Student: The target is the divalent-cation tolerance protein CutA from Tsuneonella: MSLGAPALIWTPVDTAENARNLAISIVGSGLAACANVIGPIESHFVWKGAMQRSEEYGVLIKLDARTLDAAVAMVEELHVYDVPVVIGWRADSAPPATLAFLAYGLD

The starting nanobody, numbered sequentially like the target, is: EVQLVESGGGLVQAGGSLRLFCAASGFTFDARTYAWLRQAPGKRREWVALITKDGKTYYADSVKDRFTISRDNAKNTVSLQMNSLKPEDTAIYFCARAGLEDILLWGQGTQVTVSS

Tutor: All structures and binding changes here are computed by a model rather than measured in the lab.

Student: The first mutant changes the binder's R to K at position 32, T to I at position 33, L to G at position 50 and D to M at position 102. What happens?

Tutor: In CDR1, R32 forms a salt bridge with target E77, while T33 hydrogen-bonds to E77 and touches M74. L50 in CDR2 rests on target A70 and M74, and D102 in CDR3 grazes S25. Predicted affinity is lower, and no reliable pose emerges. Glycine may leave a hollow where leucine covered a nonpolar helix surface.

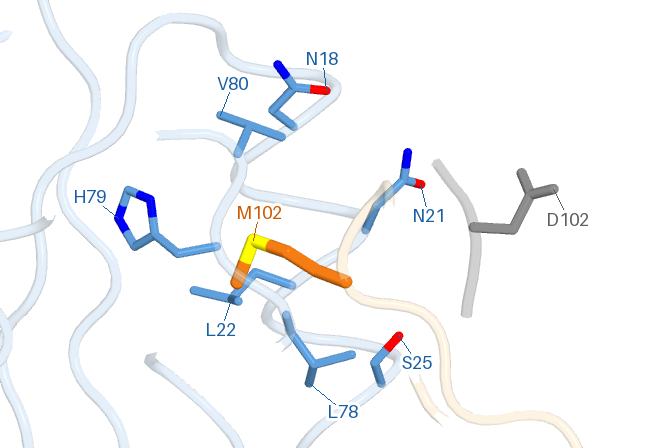
D to M at position 102, overlaid on the earlier pose near target N21, L22 and S25, with old side chains gray, new ones orange and target residues blue. In every panel, a dashed line is a polar contact in that particular model; the discussion ignores those that don't recur across predictions.

Student: What about A to P at position 35, L to I at position 50, A to L at position 98 and L to E at position 104?

Tutor: A35 skims target M74, and A98 skims E77 and L78. L50 covers A70 and M74, while L104 in CDR3 lies against S29 and M74. The modelled interaction gets much weaker, with no dependable pose. Burying a charge beside M74 could be costly, as could proline's distortion of the backbone.

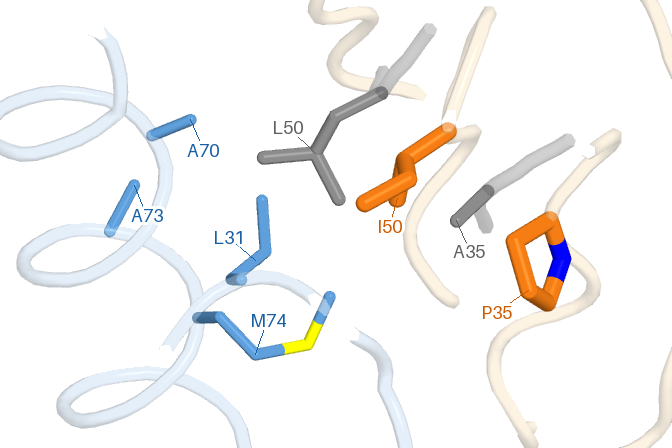
L to I at position 50 and A to P at position 35, near target A70 and M74.

Student: And I to N at position 103 with L to S at position 104?

Tutor: I103 just reaches target S25, and L104 contacts S29 and M74. The pair is predicted to be strongly deleterious, and the binder's placement becomes uncertain. Two polar replacements probably strip away useful hydrophobic cover.

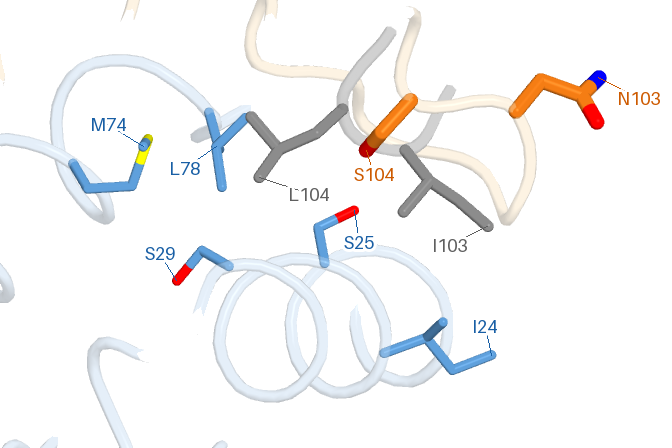
I to N at position 103 and L to S at position 104, near target S25, S29 and M74.

Student: How about T to I at position 33 with K to R at position 53?

Tutor: T33 touches target M74 and hydrogen-bonds to E77, which K53 in CDR2 hardly reaches. Predicted affinity is much higher, making this the current lead. R53 forms a salt bridge with E77, R32 trades its own for a hydrogen bond to that residue's backbone, and I33 and T52 press against E77 too. Arginine's reach may help enclose the glutamate, though neither change appears alone. Isoleucine 33 was also in the first mutant, so its companions evidently matter.

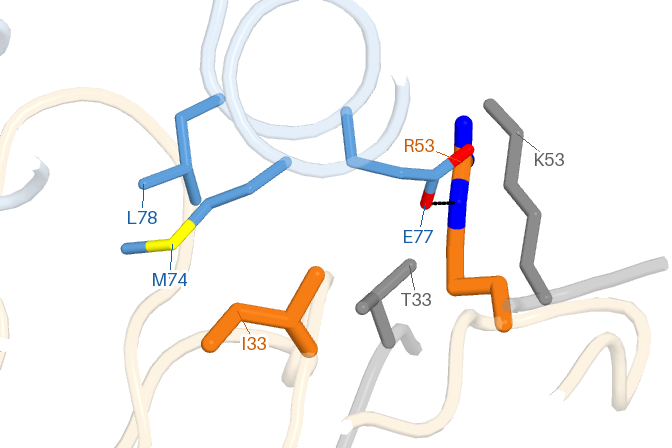
T to I at position 33 and K to R at position 53, near target M74, E77 and L78.

Student: From that lead, what do L to G at position 50 and L to P at position 104 do?

Tutor: L50 sits on target A70 and M74. L104 now touches S25 and S29, and its backbone hydrogen-bonds to S25. The predicted effect is strongly negative, leaving no credible pose. Glycine removes a packing side chain, and proline's lack of an amide hydrogen may disrupt the backbone bond.

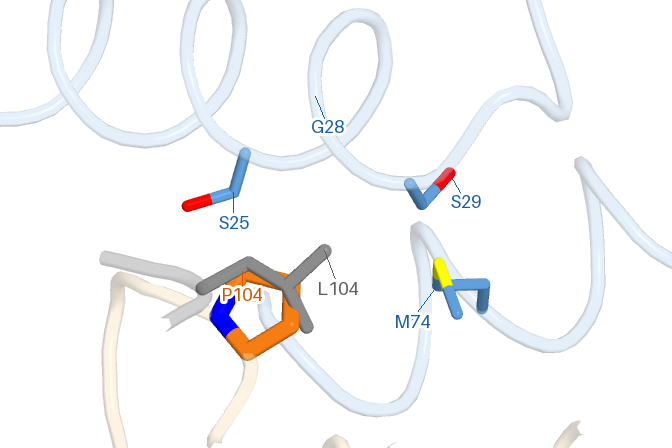
L to P at position 104, near target S25, S29 and M74.

Student: Take Y to K at position 58, E to W at position 101, I to Y at position 103 and L to N at position 104.

Tutor: Y58 in CDR2 lies across target D69, A70 and A73. E101 brushes V80, I103 touches N21 and I24, and L104 holds S25 and S29. This is predicted to impair binding severely, and the pose is unreliable. Lysine and asparagine may be poor substitutes for a flat ring and a hydrophobic side chain.

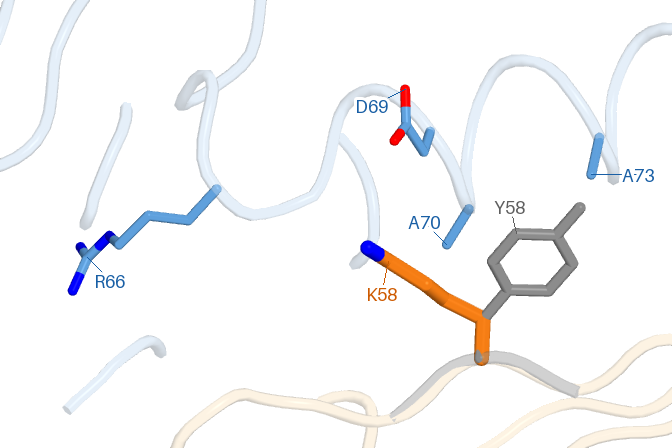
Y to K at position 58, overlaid on the earlier pose near target D69, A70 and A73.

Student: What of E to L at position 101 with I to T at position 103?

Tutor: E101 only brushes target V80, while I103 rests on N21 and I24. The modelled interaction gets stronger, and this becomes the current lead. T103 keeps both contacts, L101 makes no lasting one, and neighboring L100 now meets V80. Removing a charge may let the loop settle nearer that valine.

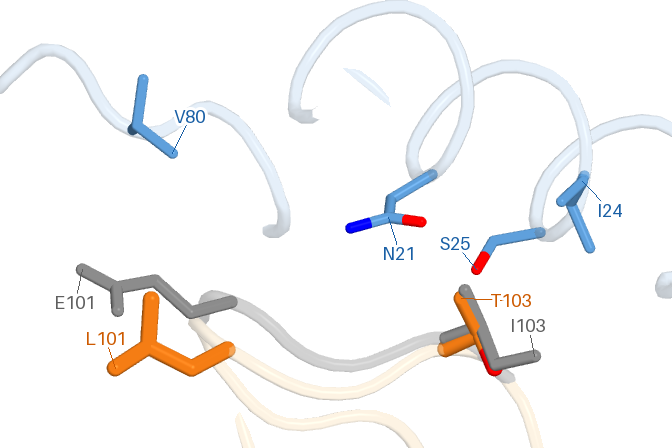
E to L at position 101 and I to T at position 103, near target N21, I24 and V80.

Student: Suppose that lead gets R to V at position 32 and A to Y at position 98.

Tutor: R32 hydrogen-bonds to the backbone of target E77 and leans on E77 and L78. A98 in CDR3 also touches L78. Predicted affinity is far lower, with no trustworthy pose. Valine cannot supply arginine's hydrogen bond, and tyrosine may crowd a space sized for alanine.

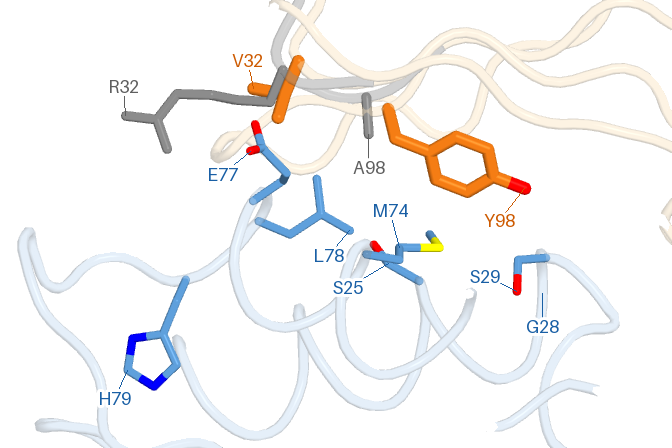
R to V at position 32 and A to Y at position 98, near target E77 and L78.

Student: And T to V at position 52 with Y to N at position 58?

Tutor: T52 in CDR2 contacts target E77, and Y58 spans D69, A70 and A73. The changes are predicted to be highly deleterious, and the model cannot place the binder reliably. Valine roughly preserves threonine's shape, so losing the tyrosine ring is the likelier cause, although threonine's hydroxyl could matter.

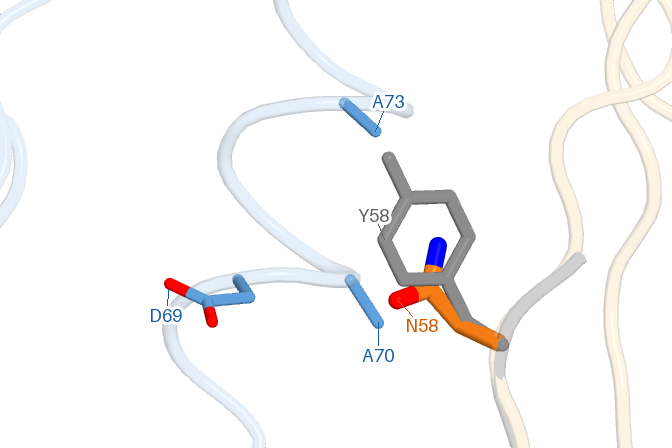
Y to N at position 58, overlaid on the earlier pose near target D69, A70 and A73.

Student: What about R to Q at position 32, L to V at position 50, G to P at position 99 and L to M at position 104?

Tutor: R32 bonds to target E77's backbone, G99 grazes L78, and both leucines touch M74. The modelled interaction gets far weaker, without a settled pose. Three changes are fairly mild, but small misfits may add up, and proline could constrain CDR3.

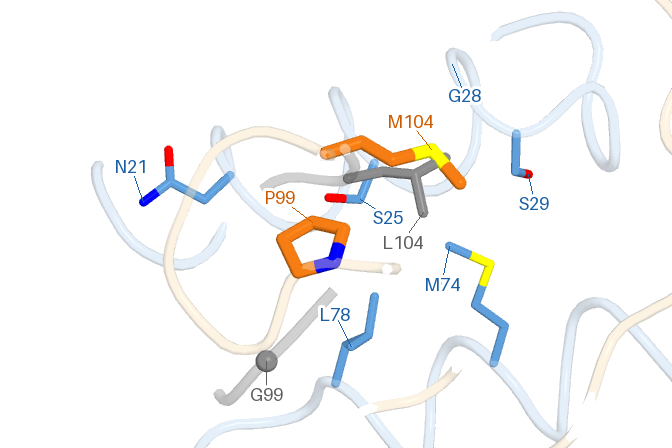
L to M at position 104 and G to P at position 99, overlaid on the earlier pose near target S25, M74 and L78.

Student: How do R to Y at position 32, T to I at position 52, R to Y at position 53 and G to R at position 99 fare?

Tutor: R32, T52 and R53 all engage target E77, and G99 lies near L78. The predicted effect is sharply negative, and no clear pose remains. Removing both arginines probably deprives the acidic E77 of complementary partners.

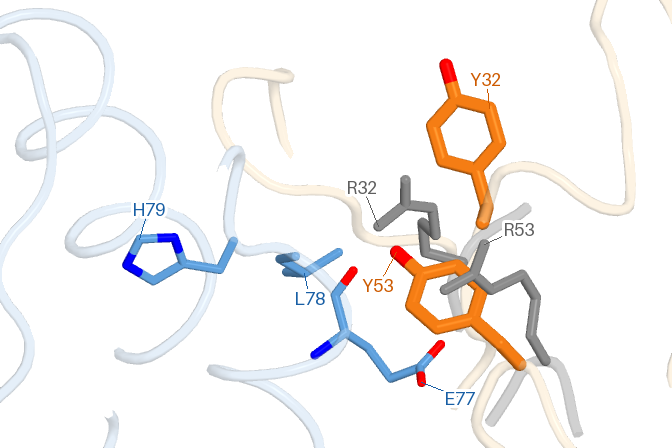
R to Y at positions 32 and 53, overlaid on the earlier pose near target E77, L78 and H79.

Student: Consider L to R at position 50, R to S at position 53, G to P at position 99 and L to I at position 100.

Tutor: L50 covers target A70 and M74, R53 has a backbone hydrogen bond with E77, G99 skims L78, and L100 meets V80. This is predicted to impair binding greatly, with the pose unresolved. A charged arginine seems ill suited to the nonpolar patch under position 50.

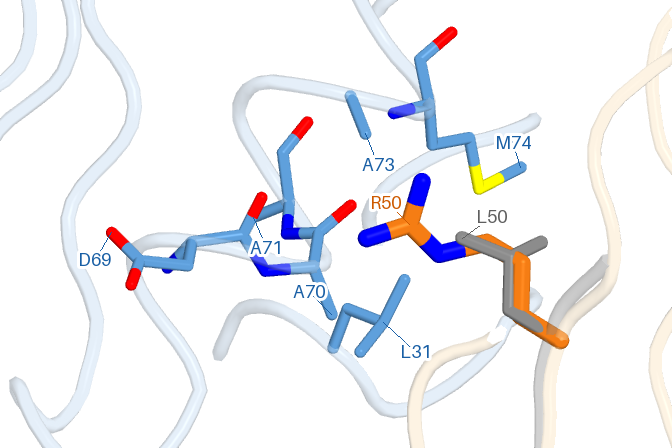
L to R at position 50, overlaid on the earlier pose near target A70, A73 and M74.

Student: And R to M at position 32, R to Y at position 53, Y to M at position 58 and L to G at position 100?

Tutor: The arginines hold target E77, Y58 covers D69, A70 and A73, and L100 touches V80. Predicted affinity is much lower, and no convincing pose appears. Losing both arginines and the ring likely loosens separate parts of the interface at once.

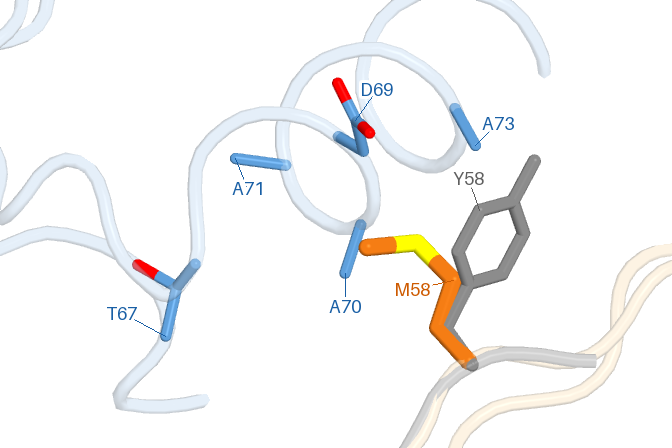
Y to M at position 58, overlaid on the earlier pose near target D69, A70 and A73.

Student: What about T to H at position 103 with L to S at position 104?

Tutor: T103 contacts target N21 and I24, and L104 touches S25, S29 and M74. The modelled interaction weakens greatly, and the pose is doubtful. Serine 104 is shared with the third mutant, which points toward the missing leucine without isolating it.

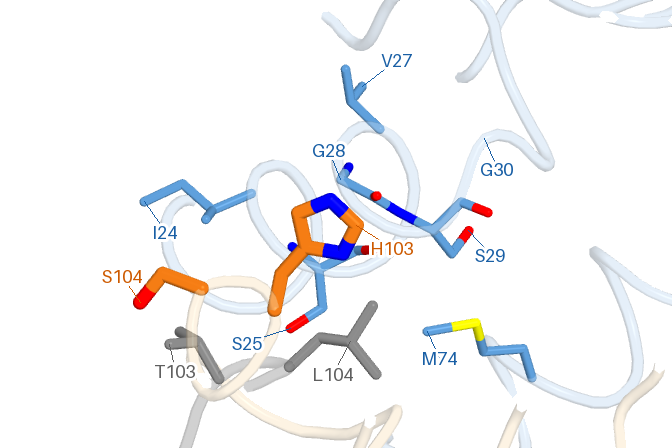
T to H at position 103 and L to S at position 104, overlaid on the earlier pose near target I24, S25 and S29.

Student: How about R to I at position 32 with G to R at position 99?

Tutor: R32 engages target E77 and L78, while G99 scarcely reaches L78. The pair is predicted to be very deleterious, yielding no reliable pose. An arginine in CDR3 apparently cannot stand in for the one in CDR1, and may crowd the loop.

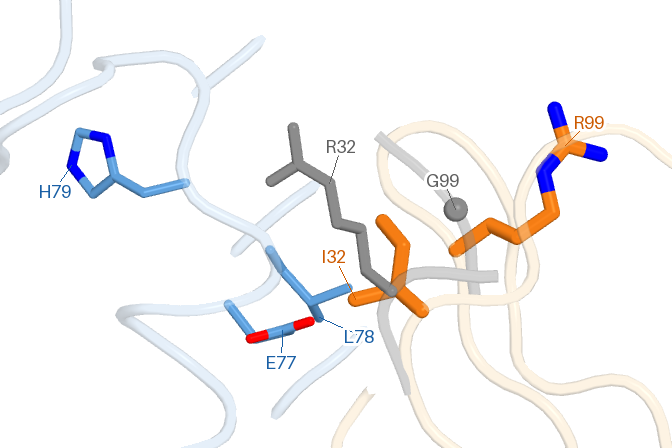
R to I at position 32 and G to R at position 99, near target E77, L78 and H79.

Student: And R to K at position 32 with L to G at position 100?

Tutor: R32 bonds to target E77's backbone, and L100 rests on V80. The predicted effect is strongly negative. Neither new residue keeps a stable contact, and T103 loses target I24. Positive charge alone seems insufficient at position 32, though glycine may also slacken CDR3.

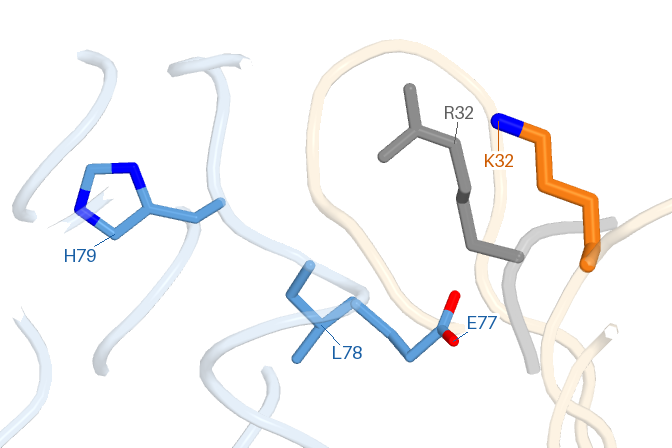
R to K at position 32, near target E77, L78 and H79.

Student: What follows from R to H at position 32, L to F at position 50, A to I at position 98 and L to G at position 104?

Tutor: R32 and A98 touch target L78, R32 also bonds to E77, and both leucines contact M74. Predicted affinity is far lower. F50 spreads over target L31, A70, A73 and M74, and I98 reaches S29 and M74. But H32 and G104 make no lasting contact, and binder L37, Y58 and T103 lose S29, D69 and N21 respectively. Added bulk apparently cannot offset those losses.

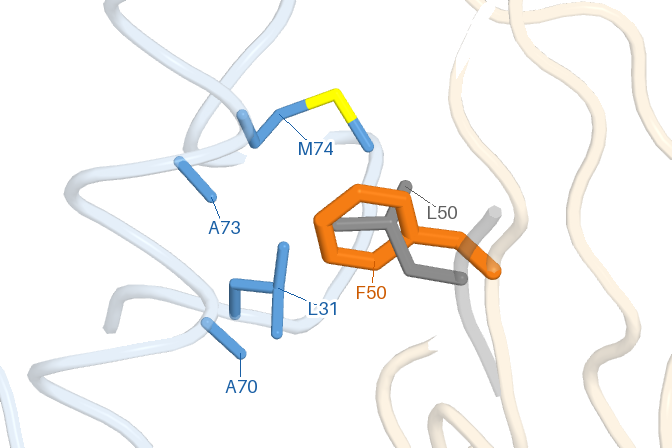
L to F at position 50, near target L31, A70, A73 and M74.

Student: Take D to G at position 54, L to E at position 100, L to F at position 101 and D to A at position 102.

Tutor: D54 in CDR2 sits near the like-charged target E77, and L100 touches V80. L101 and D102 have no stable contacts. This is predicted to improve binding, and it becomes the current lead. G54 and E100 stay clear of the target. F101 gains a backbone hydrogen bond with N21, while A102 nestles against N21 and L22 and makes one with S25. Binder R32 adds a bond to H79's backbone and L104 reaches L78, though R32 and A98 lose L78 and T103 loses I24. Relieved repulsion and a reseated CDR3 may both contribute.

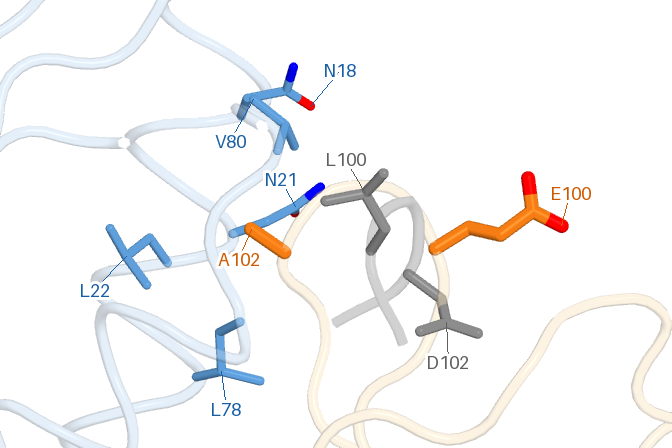
D to A at position 102 and L to E at position 100, with the old binder overlaid on the new pose near target N21, L22 and V80.

Student: From there, what about I to R at position 33 with L to Q at position 104?

Tutor: I33 touches target M74 and E77, with a backbone hydrogen bond to E77. L104 contacts S25, S29, M74 and L78. The modelled interaction gets much weaker, and no dependable pose results. Both changes bring polar groups beside M74, probably spoiling its hydrophobic surroundings.

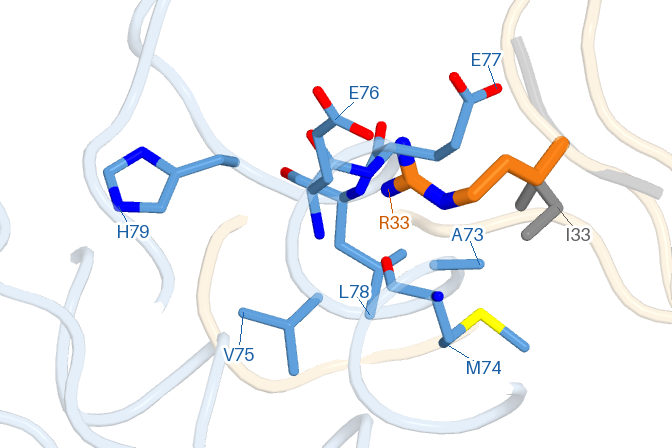
I to R at position 33, overlaid on the earlier pose near target M74, E77 and L78.

Student: Which design is best overall?

Tutor: The current lead, which has a confidently modelled interface and much higher predicted affinity than the start: EVQLVESGGGLVQAGGSLRLFCAASGFTFDARIYAWLRQAPGKRREWVALITRGGKTYYADSVKDRFTISRDNAKNTVSLQMNSLKPEDTAIYFCARAGEFATLLWGQGTQVTVSS

It carries I33, R53, G54, E100, F101, A102 and T103 as its changes.

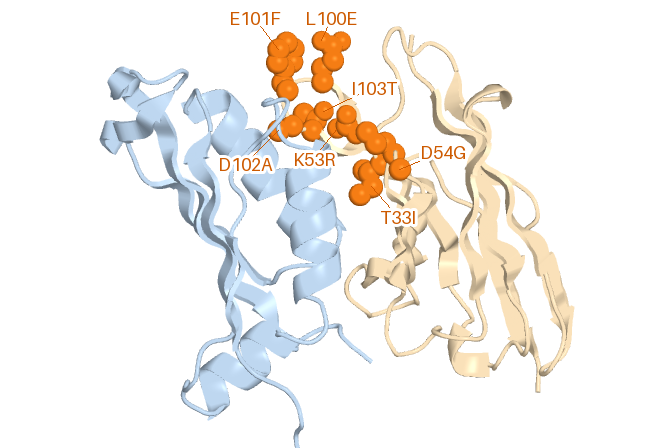
The final complex, with the target pale blue, the binder pale orange and side chains that differ from the start as orange spheres.

Student: So what does this target want from a binder?

Tutor: The predictions favor hydrophobic cover around target M74, from binder I33, L50 and L104, with the Y58 ring over D69, A70 and A73. Framework L37 and W47 extend that cover to target S29, L31 and T67. Around target E77, they favor arginines at positions 32 and 53 and no acid at 54. Along target N21 to S25, they favor backbone hydrogen bonds from CDR3 and small residues at 102 and 103, while positions 100 and 101 are more accommodating.

They argue against charged or undersized side chains on the M74 patch, and against crowding positions 98 and 99. Every mutant replacing R32, L50, Y58 or L104 has lower predicted affinity, so keep those, bearing in mind that none is ever changed alone.